Nanobody designs against a four-helix bundle protein from Coriobacteriia

Target sequence: MSTVLERYRDLSNFEYFTTATRVRKEITALVTSAAMPKSYRFVLAVPMAETARSLVSNLVTANAFYPNTEHNVTQRRHYMTLAVANCEQLLQDLQCLIDLGIIKVSRCVRIADDVETAAKLIKGARKGVKLIGQR

Starting nanobody, numbered sequentially: QVQLVESGGGLVQVGGSLRLSCVVSGSFKLLATMGWYRQAPGKRREMVADIRASGSTDYAGSVKGRFTISRDNAKKTSYLQMNNVKPEDTGVYYCRLSFLSEYWGQGTQVTVSS

In silico complex, binder last:
């Protein structure tokens, strides 16, 4: 069954979602790596991993609002906005690791590139949220 | 505070080359994206080129293959190499720095003459 509901239900078909899950994997791998000092685990590593988890969680939550009512359109866009904010927080945190001298910039630049790409794709998907199936 | 100062603008003949520079003073975030925009008389400001901290670049279709953006993080500088310029490249070129917030330079005039 190739319906609008089915299309909105399967997040694995959307580049914005697969890019976001890649970001979560990369952030988690970075902050659990040997490059992350143990003294920073609770103040930086754990919050960064949770922010990356929240990025994915917000997109999953947005998807649960099928856009067949104005309320659901608004809520879907809202959670996508929170996901963009998670991306922005992750960029800040990556820069913080660099500024503190904890992690080399060379370890962060590819992850930052994927975070920026995720934010761009989520913004595009948010713009495309339209009222459907109403009546 | 962050300030951006463009230089290298001026008059260039059709088919010629020009190199623009943008120096960032103040706090510089290594993960920031640097870029160039331009505005022709009577038109909206448009993206020309972006370069991310990774070195990944993006170009407007109208300049792809003719312009090259680069960055030197040690000098806090981005460069726009403009080759094979055309009359439609005439305008004010603005430097852009983006890290959560956007910062803009004052602009430098580029005029392409035959």
């Amino acid at each position: 069954m190739s319906t609008v509901l089915e299309r909105y239900r399967d997040l694995s078909n959307f580049e914005y979602f697969t890019t976001a899950t890649r970001v979560r994997k990369e952030i988690t791998a970075l902050v659990t790596s040997a490059a992350m000092p143990k003294s920073y685990r609770f103040v930086l590593a754990v919050p960064m991993a949770e922010t990356a988890r929240s990025l994915v969680s917000n997109l999953v939550t947005a998807n649960a609002f099928y856009p067949n009512t104005e309320h659901n359109v608004t809520q879907r866009r809202h959670y996508m906005t929170l996901a963009v904010a998670n991306c922005e927080q992750l960029l800040q945190d990556l820069q913080c690791l660099i500024d503190l001298g904890i992690i080399k910039v060379s370890r962060c630049v590819r992850i930052a590139d994927d975070v920026e790409t995720a934010a761009k794709l989520i913004k595009g998907a948010r713009k495309g949220v339209k009222l459907i199936g109403q009546r | 505070q962050v300030q951006l100062v463009e230089s290298g603008g001026g008059l260039v003949q059709v088919g010629g080359s020009l190199r623009l520079s943008c120096v960032v003073s103040g706090s510089f975030k290594l993960l920031a994206t640097m870029g160039w925009y331009r505005q022709a008389p009577g038109k909206r400001r448009e993206m020309v080129a972006d370069i991310r901290a990774s070195g990944s670049t993006d170009y407007a279709g109208s300049v792809k293959g003719r312009f090259t953006i680069s960055r030197d993080n040690a000098k806090k500088t981005s460069y726009l190499q403009m080759n094979n310029v055309k009359p439609e490249d005439t305008g004010v070129y603005y430097c852009r720095l983006s890290f959560l917030s956007e910062y803009w330079g004052q602009g430098t005039q580029v005029t392409v003459s035959s």

All structures and binding changes described here come from computer modelling, not measurement.

1. The binder's Lys29, in CDR1, lies against target Gln95 and forms a salt bridge with Asp99. What does K29N do to the starting design?

Prediction: It is strongly deleterious. Asn29 hydrogen-bonds to Gln95, but the salt bridge goes, as do binder Leu31's backbone bond to Gln95 and binder Arg52's pairing with Glu116. The position probably needs lysine's charge and reach.

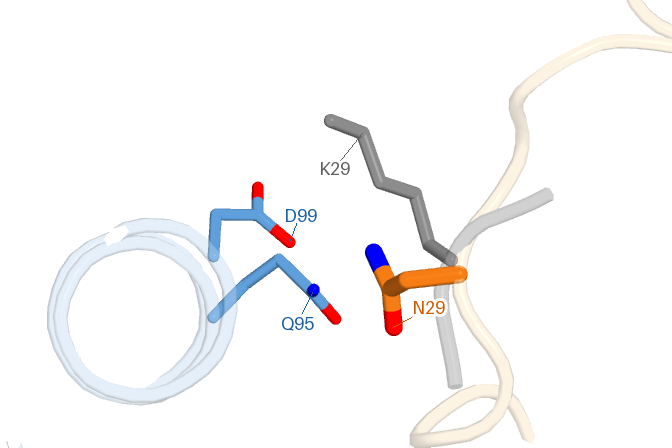
K29N beside target Gln95 and Asp99, with the old side chain gray, the new one orange and target residues blue. These views use one predicted model apiece and draw its polar contacts as dashes; the description keeps to bonds found in a majority of the models.

2. In CDR2, Ser54 touches target Val109 and hydrogen-bonds to Asp113. How does S54N fare?

Prediction: It underperforms in silico. Asn54 keeps only the Val109 contact, and despite some added packing elsewhere, the binder's Lys29, Thr33 and Arg52 each lose a polar interaction. The larger side chain may shift the whole pose.

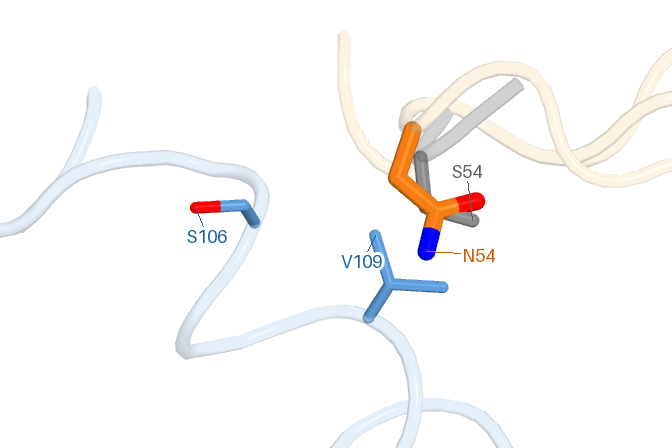
S54N near target Ser106 and Val109, with the old binder laid onto the new pose.

3. What if the same serine, with its bond to the target's acidic Asp113, undergoes S54R?

Prediction: A weaker binder is expected. Arg54 forms a salt bridge with Asp113 but also approaches the target's like-charged Arg110. Together with design 2, this suggests that a small side chain fits best.

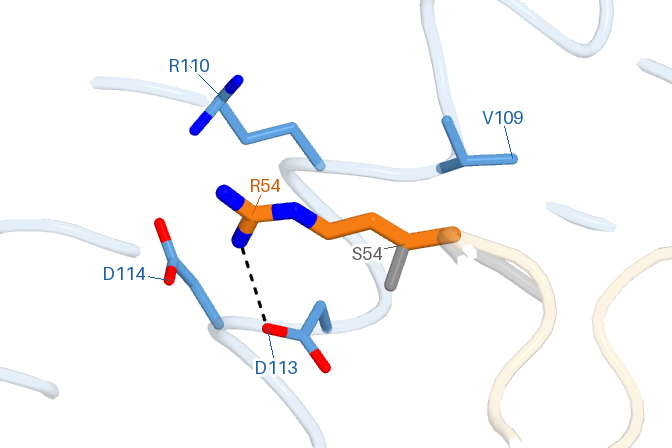
S54R with target Val109, Arg110, Asp113 and Asp114.

4. Leu31, in CDR1, nestles among target Leu94, Gln95, Ile98, Val109 and Ala112, its backbone bonded to Gln95. What follows from L31Q?

Prediction: The modelled interface deteriorates sharply, and the binder cannot be placed reliably. A polar amide is probably costly to bury in this largely hydrophobic patch.

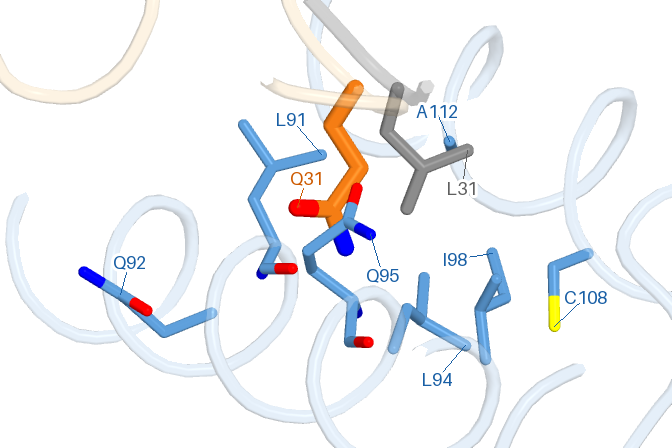
L31Q laid onto the earlier pose, among target Leu91, Gln92, Leu94, Gln95, Ile98, Cys108 and Ala112.

5. Ala53, in CDR2, only grazes target Val109. Does A53S matter?

Prediction: The substitution is neutral. Ser53 brushes Val109 and Ala112, and its hydroxyl apparently finds little to do. The starting design remains the current lead.

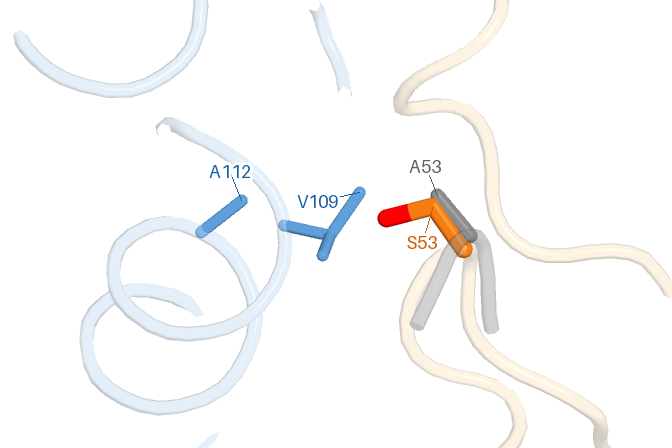
A53S beside target Val109 and Ala112.

6. In CDR3, Leu100 rests against target Glu88 and Gln92. What is the effect of L100Y?

Prediction: It performs about as well in silico. Tyr100 touches Glu88 but no longer Gln92, so an aromatic ring seems to offer no advantage on this polar surface.

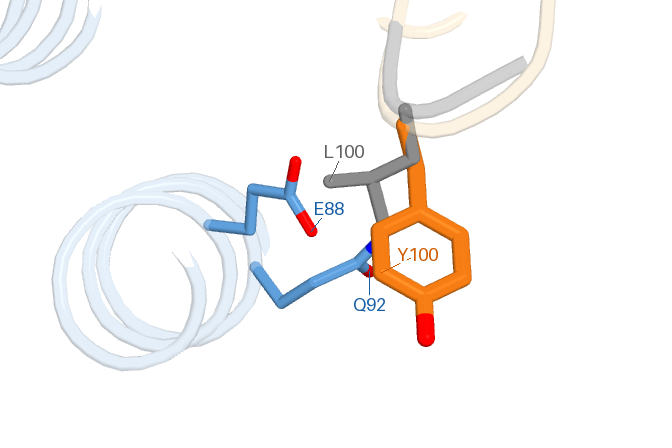
L100Y with target Glu88 and Gln92.

7. Leu30, in CDR1, contacts target Val105 and makes a backbone hydrogen bond to Gln95. How does L30I compare?

Prediction: It is beneficial, and this design becomes the current lead. Ile30 packs against Ile98 as well as Val105, though the backbone bond is absent from this model. Its branched shape probably fits these hydrophobic residues more closely.

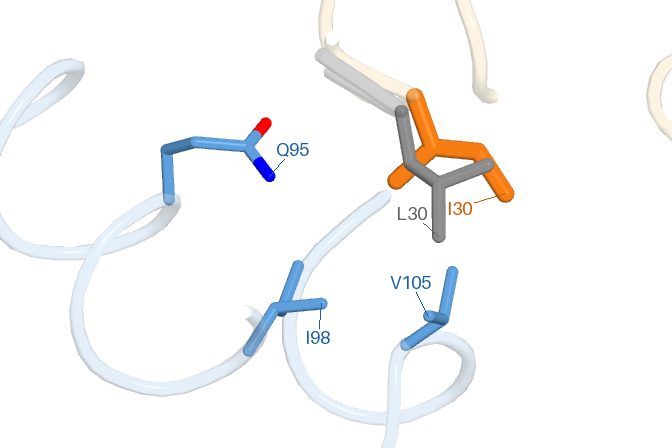
L30I with target Gln95, Ile98 and Val105.

8. Arg52, in CDR2, forms salt bridges with target Asp113 and Glu116, and hydrogen-bonds to Thr117 and the Asp113 backbone. What happens with R52D?

Prediction: A much weaker binder is expected, and no convincing bound arrangement emerges. Aspartate would face two acidic side chains, likely turning attraction into repulsion.

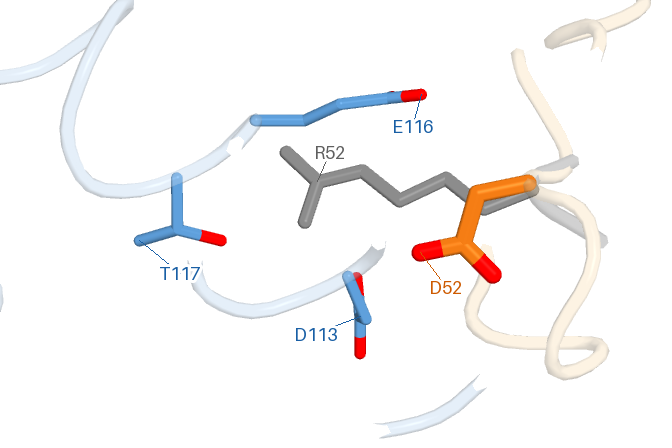
R52D laid onto the earlier pose, near target Asp113, Glu116 and Thr117.

9. The current lead still has Leu100 against target Glu88 and Gln92. What does L100N do?

Prediction: The modelled interface improves, and Asn100 is carried forward with Ile30. It touches Glu88 and hydrogen-bonds to that residue's backbone, which neither leucine nor tyrosine does. This plausibly outweighs losing the Gln92 contact and a salt bridge between binder Asp58 and target Lys120.

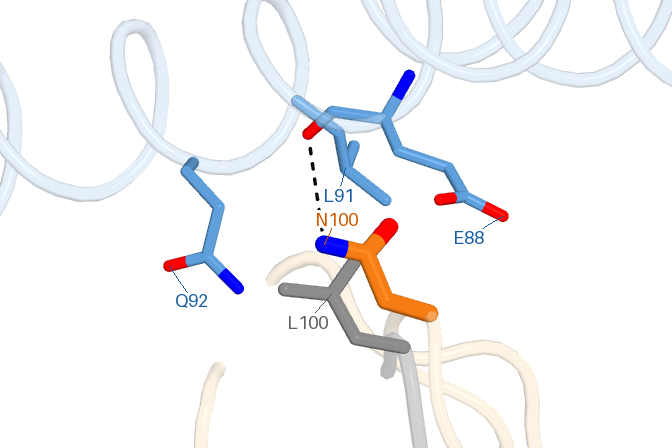
L100N with target Glu88, Leu91 and Gln92.

10. Lys29 continues to touch target Gln95 and pair with Asp99. How does K29H fare?

Prediction: It is expected to hurt. His29 keeps the Gln95 contact without the salt bridge, and binder Asn100 lets go of Glu88, although binder Asp58 regains Lys120. Like asparagine, histidine is probably too short and too weakly charged to replace lysine.

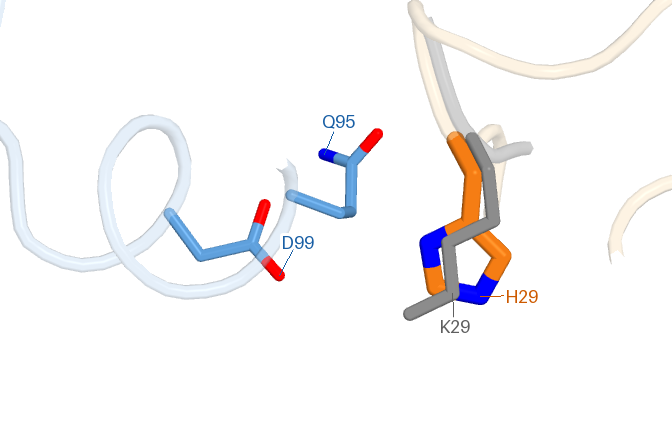
K29H beside target Gln95 and Asp99.

11. Thr33, in CDR1, hydrogen-bonds to target Glu116, and Asn100 to the backbone of Glu88. What comes of T33S/N100L?

Prediction: The pair underperforms the current lead. Ser33 preserves the bond to Glu116, while Leu100 regains Gln92 but loses the bond to Glu88. Undoing design 9 may explain the decline, but serine's own effect is untested.

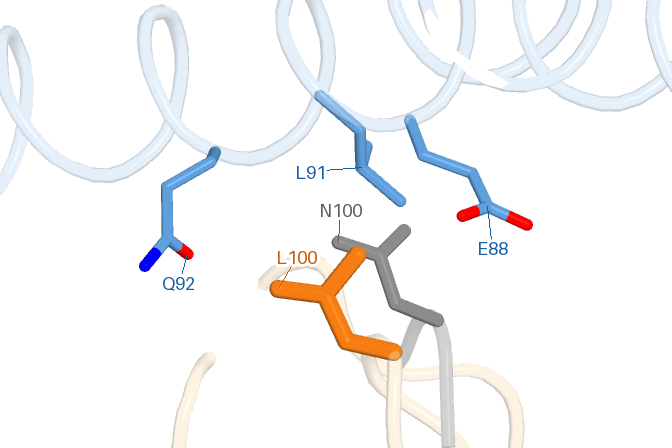
N100L with target Glu88, Leu91 and Gln92.

12. In the current lead, Thr33 bonds to target Glu116, while Arg52 forms a salt bridge with Asp113 and bonds to its backbone and to Thr117. What about T33I/R52H?

Prediction: A stronger binder is expected, and both substitutions join the current lead. Ile33 packs against Glu116, and His52 lies against Asp113 and hydrogen-bonds to it. A closer fit may compensate for the lost polar interactions, but the contacts do not clearly explain the gain, and neither substitution can be credited alone.

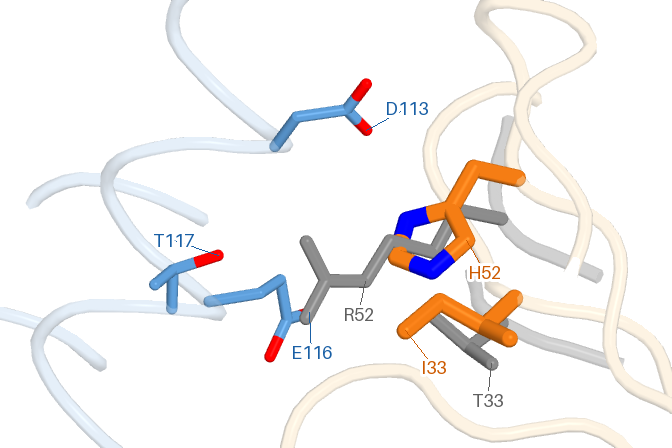
T33I/R52H with target Asp113, Glu116 and Thr117.

13. Asp58, in CDR2, has no persistent contact with the target in the current lead. Does D58N change anything?

Prediction: The modelled interface is essentially unchanged. Asn58 also makes no lasting contact, so the charge here seems dispensable.

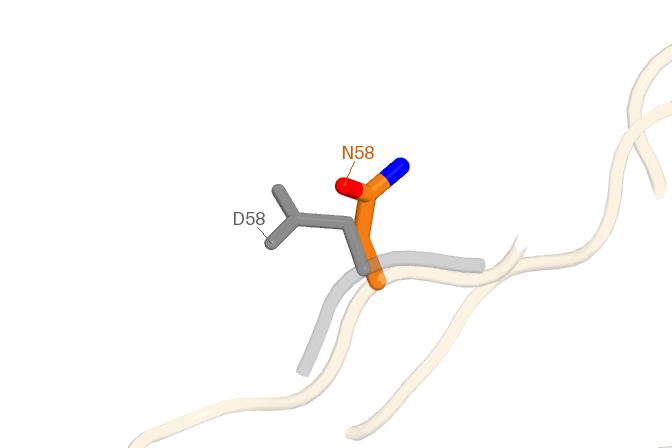
D58N, with no target residue close enough to draw.

14. Ile30 contacts target Ile98 and Val105, while Leu31 sits among Leu91, Leu94, Gln95, Ile98, Cys108, Val109 and Ala112. Both backbones bond to Gln95. What is the result of I30R/L31A?

Prediction: It is severely deleterious, leaving no dependable model of the complex. Arginine brings charge to a hydrophobic surface and alanine removes much of leucine's bulk. Either or both could be responsible.

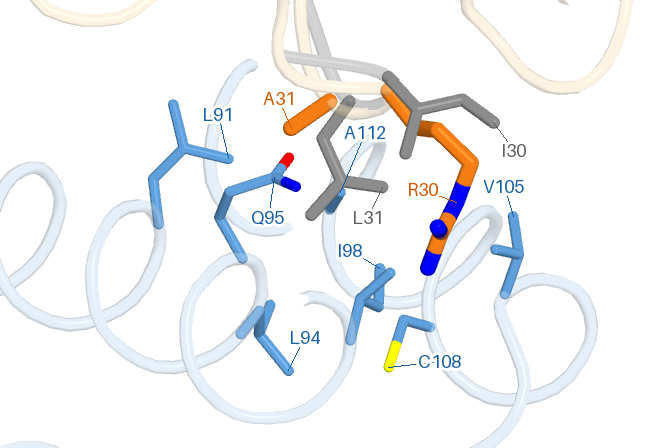
I30R/L31A laid onto the earlier pose, among target Leu91, Leu94, Gln95, Ile98, Val105, Cys108 and Ala112.

15. Ala32, in CDR1, makes no consistent contact with the target. How does A32S compare?

Prediction: It is expected neither to help nor to hurt. Ser32 does not engage the target either, which probably explains why the hydroxyl is tolerated. The current lead keeps alanine.

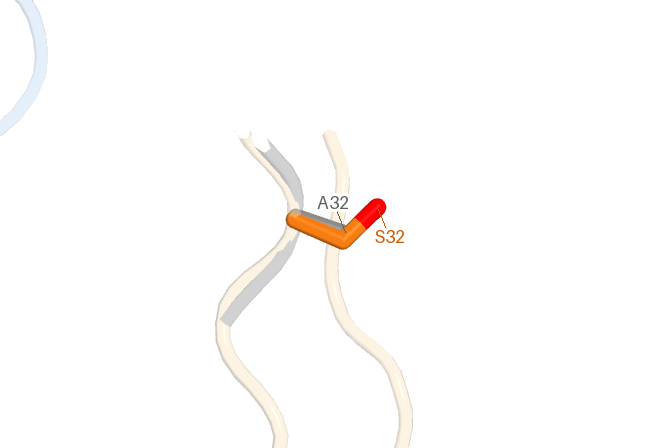
A32S, with no target residue near enough to show.

16. Ala53 still only skims target Val109. What does A53G do?

Prediction: The modelled interface deteriorates. Gly53 skims Val109 too, but binder Ile30 loses its contact with Ile98, and binder Leu31 with Cys108. Since serine is tolerated here, glycine's flexibility may loosen CDR2 and unsettle the neighbouring loop.

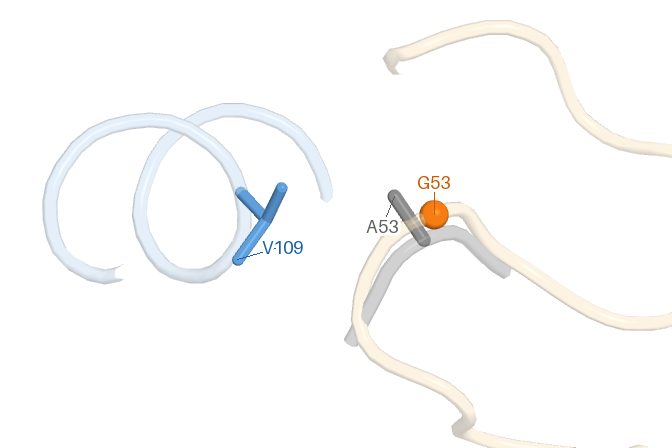
A53G beside target Val109.

The best design overall is design 12, which carries L30I/T33I/R52H/L100N. It is predicted to be a much stronger binder than the start, and its interface is modelled with confidence.

Final sequence: QVQLVESGGGLVQVGGSLRLSCVVSGSFKILAIMGWYRQAPGKRREMVADIHASGSTDYAGSVKGRFTISRDNAKKTSYLQMNNVKPEDTGVYYCRLSFNSEYWGQGTQVTVSS

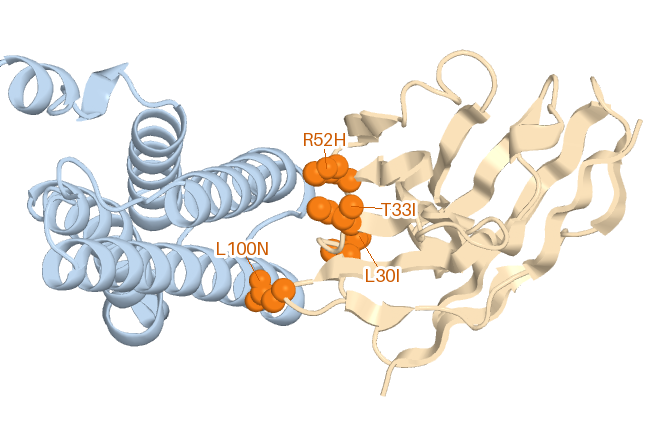
The final complex, with the target pale blue, the binder pale orange and side chains that differ from the start as orange spheres.

Against this target, the predictions favor a hydrophobic CDR1 anchor surrounded by polar contacts. Binder Leu31 fills the helical patch around target Leu94, Ile98, Val109 and Ala112, and Ile30 covers Ile98 and Val105, with both backbones bonded to Gln95. Binder Phe99 packs against Leu91, Gln92 and Gln95, though no alternative is tested.

Around this anchor, the predictions favor a long, positive side chain at binder position 29 for target Asp99, a small hydrogen-bonding serine at 54 for Asp113, and asparagine at 100 for the Glu88 backbone. Ile33 and His52 are favored as a pair against Glu116 and Asp113. Binder positions 32 and 58 tolerate conservative changes. The models argue against polar or undersized residues in the anchor, negative charge at 52, larger side chains at 54 and glycine at 53.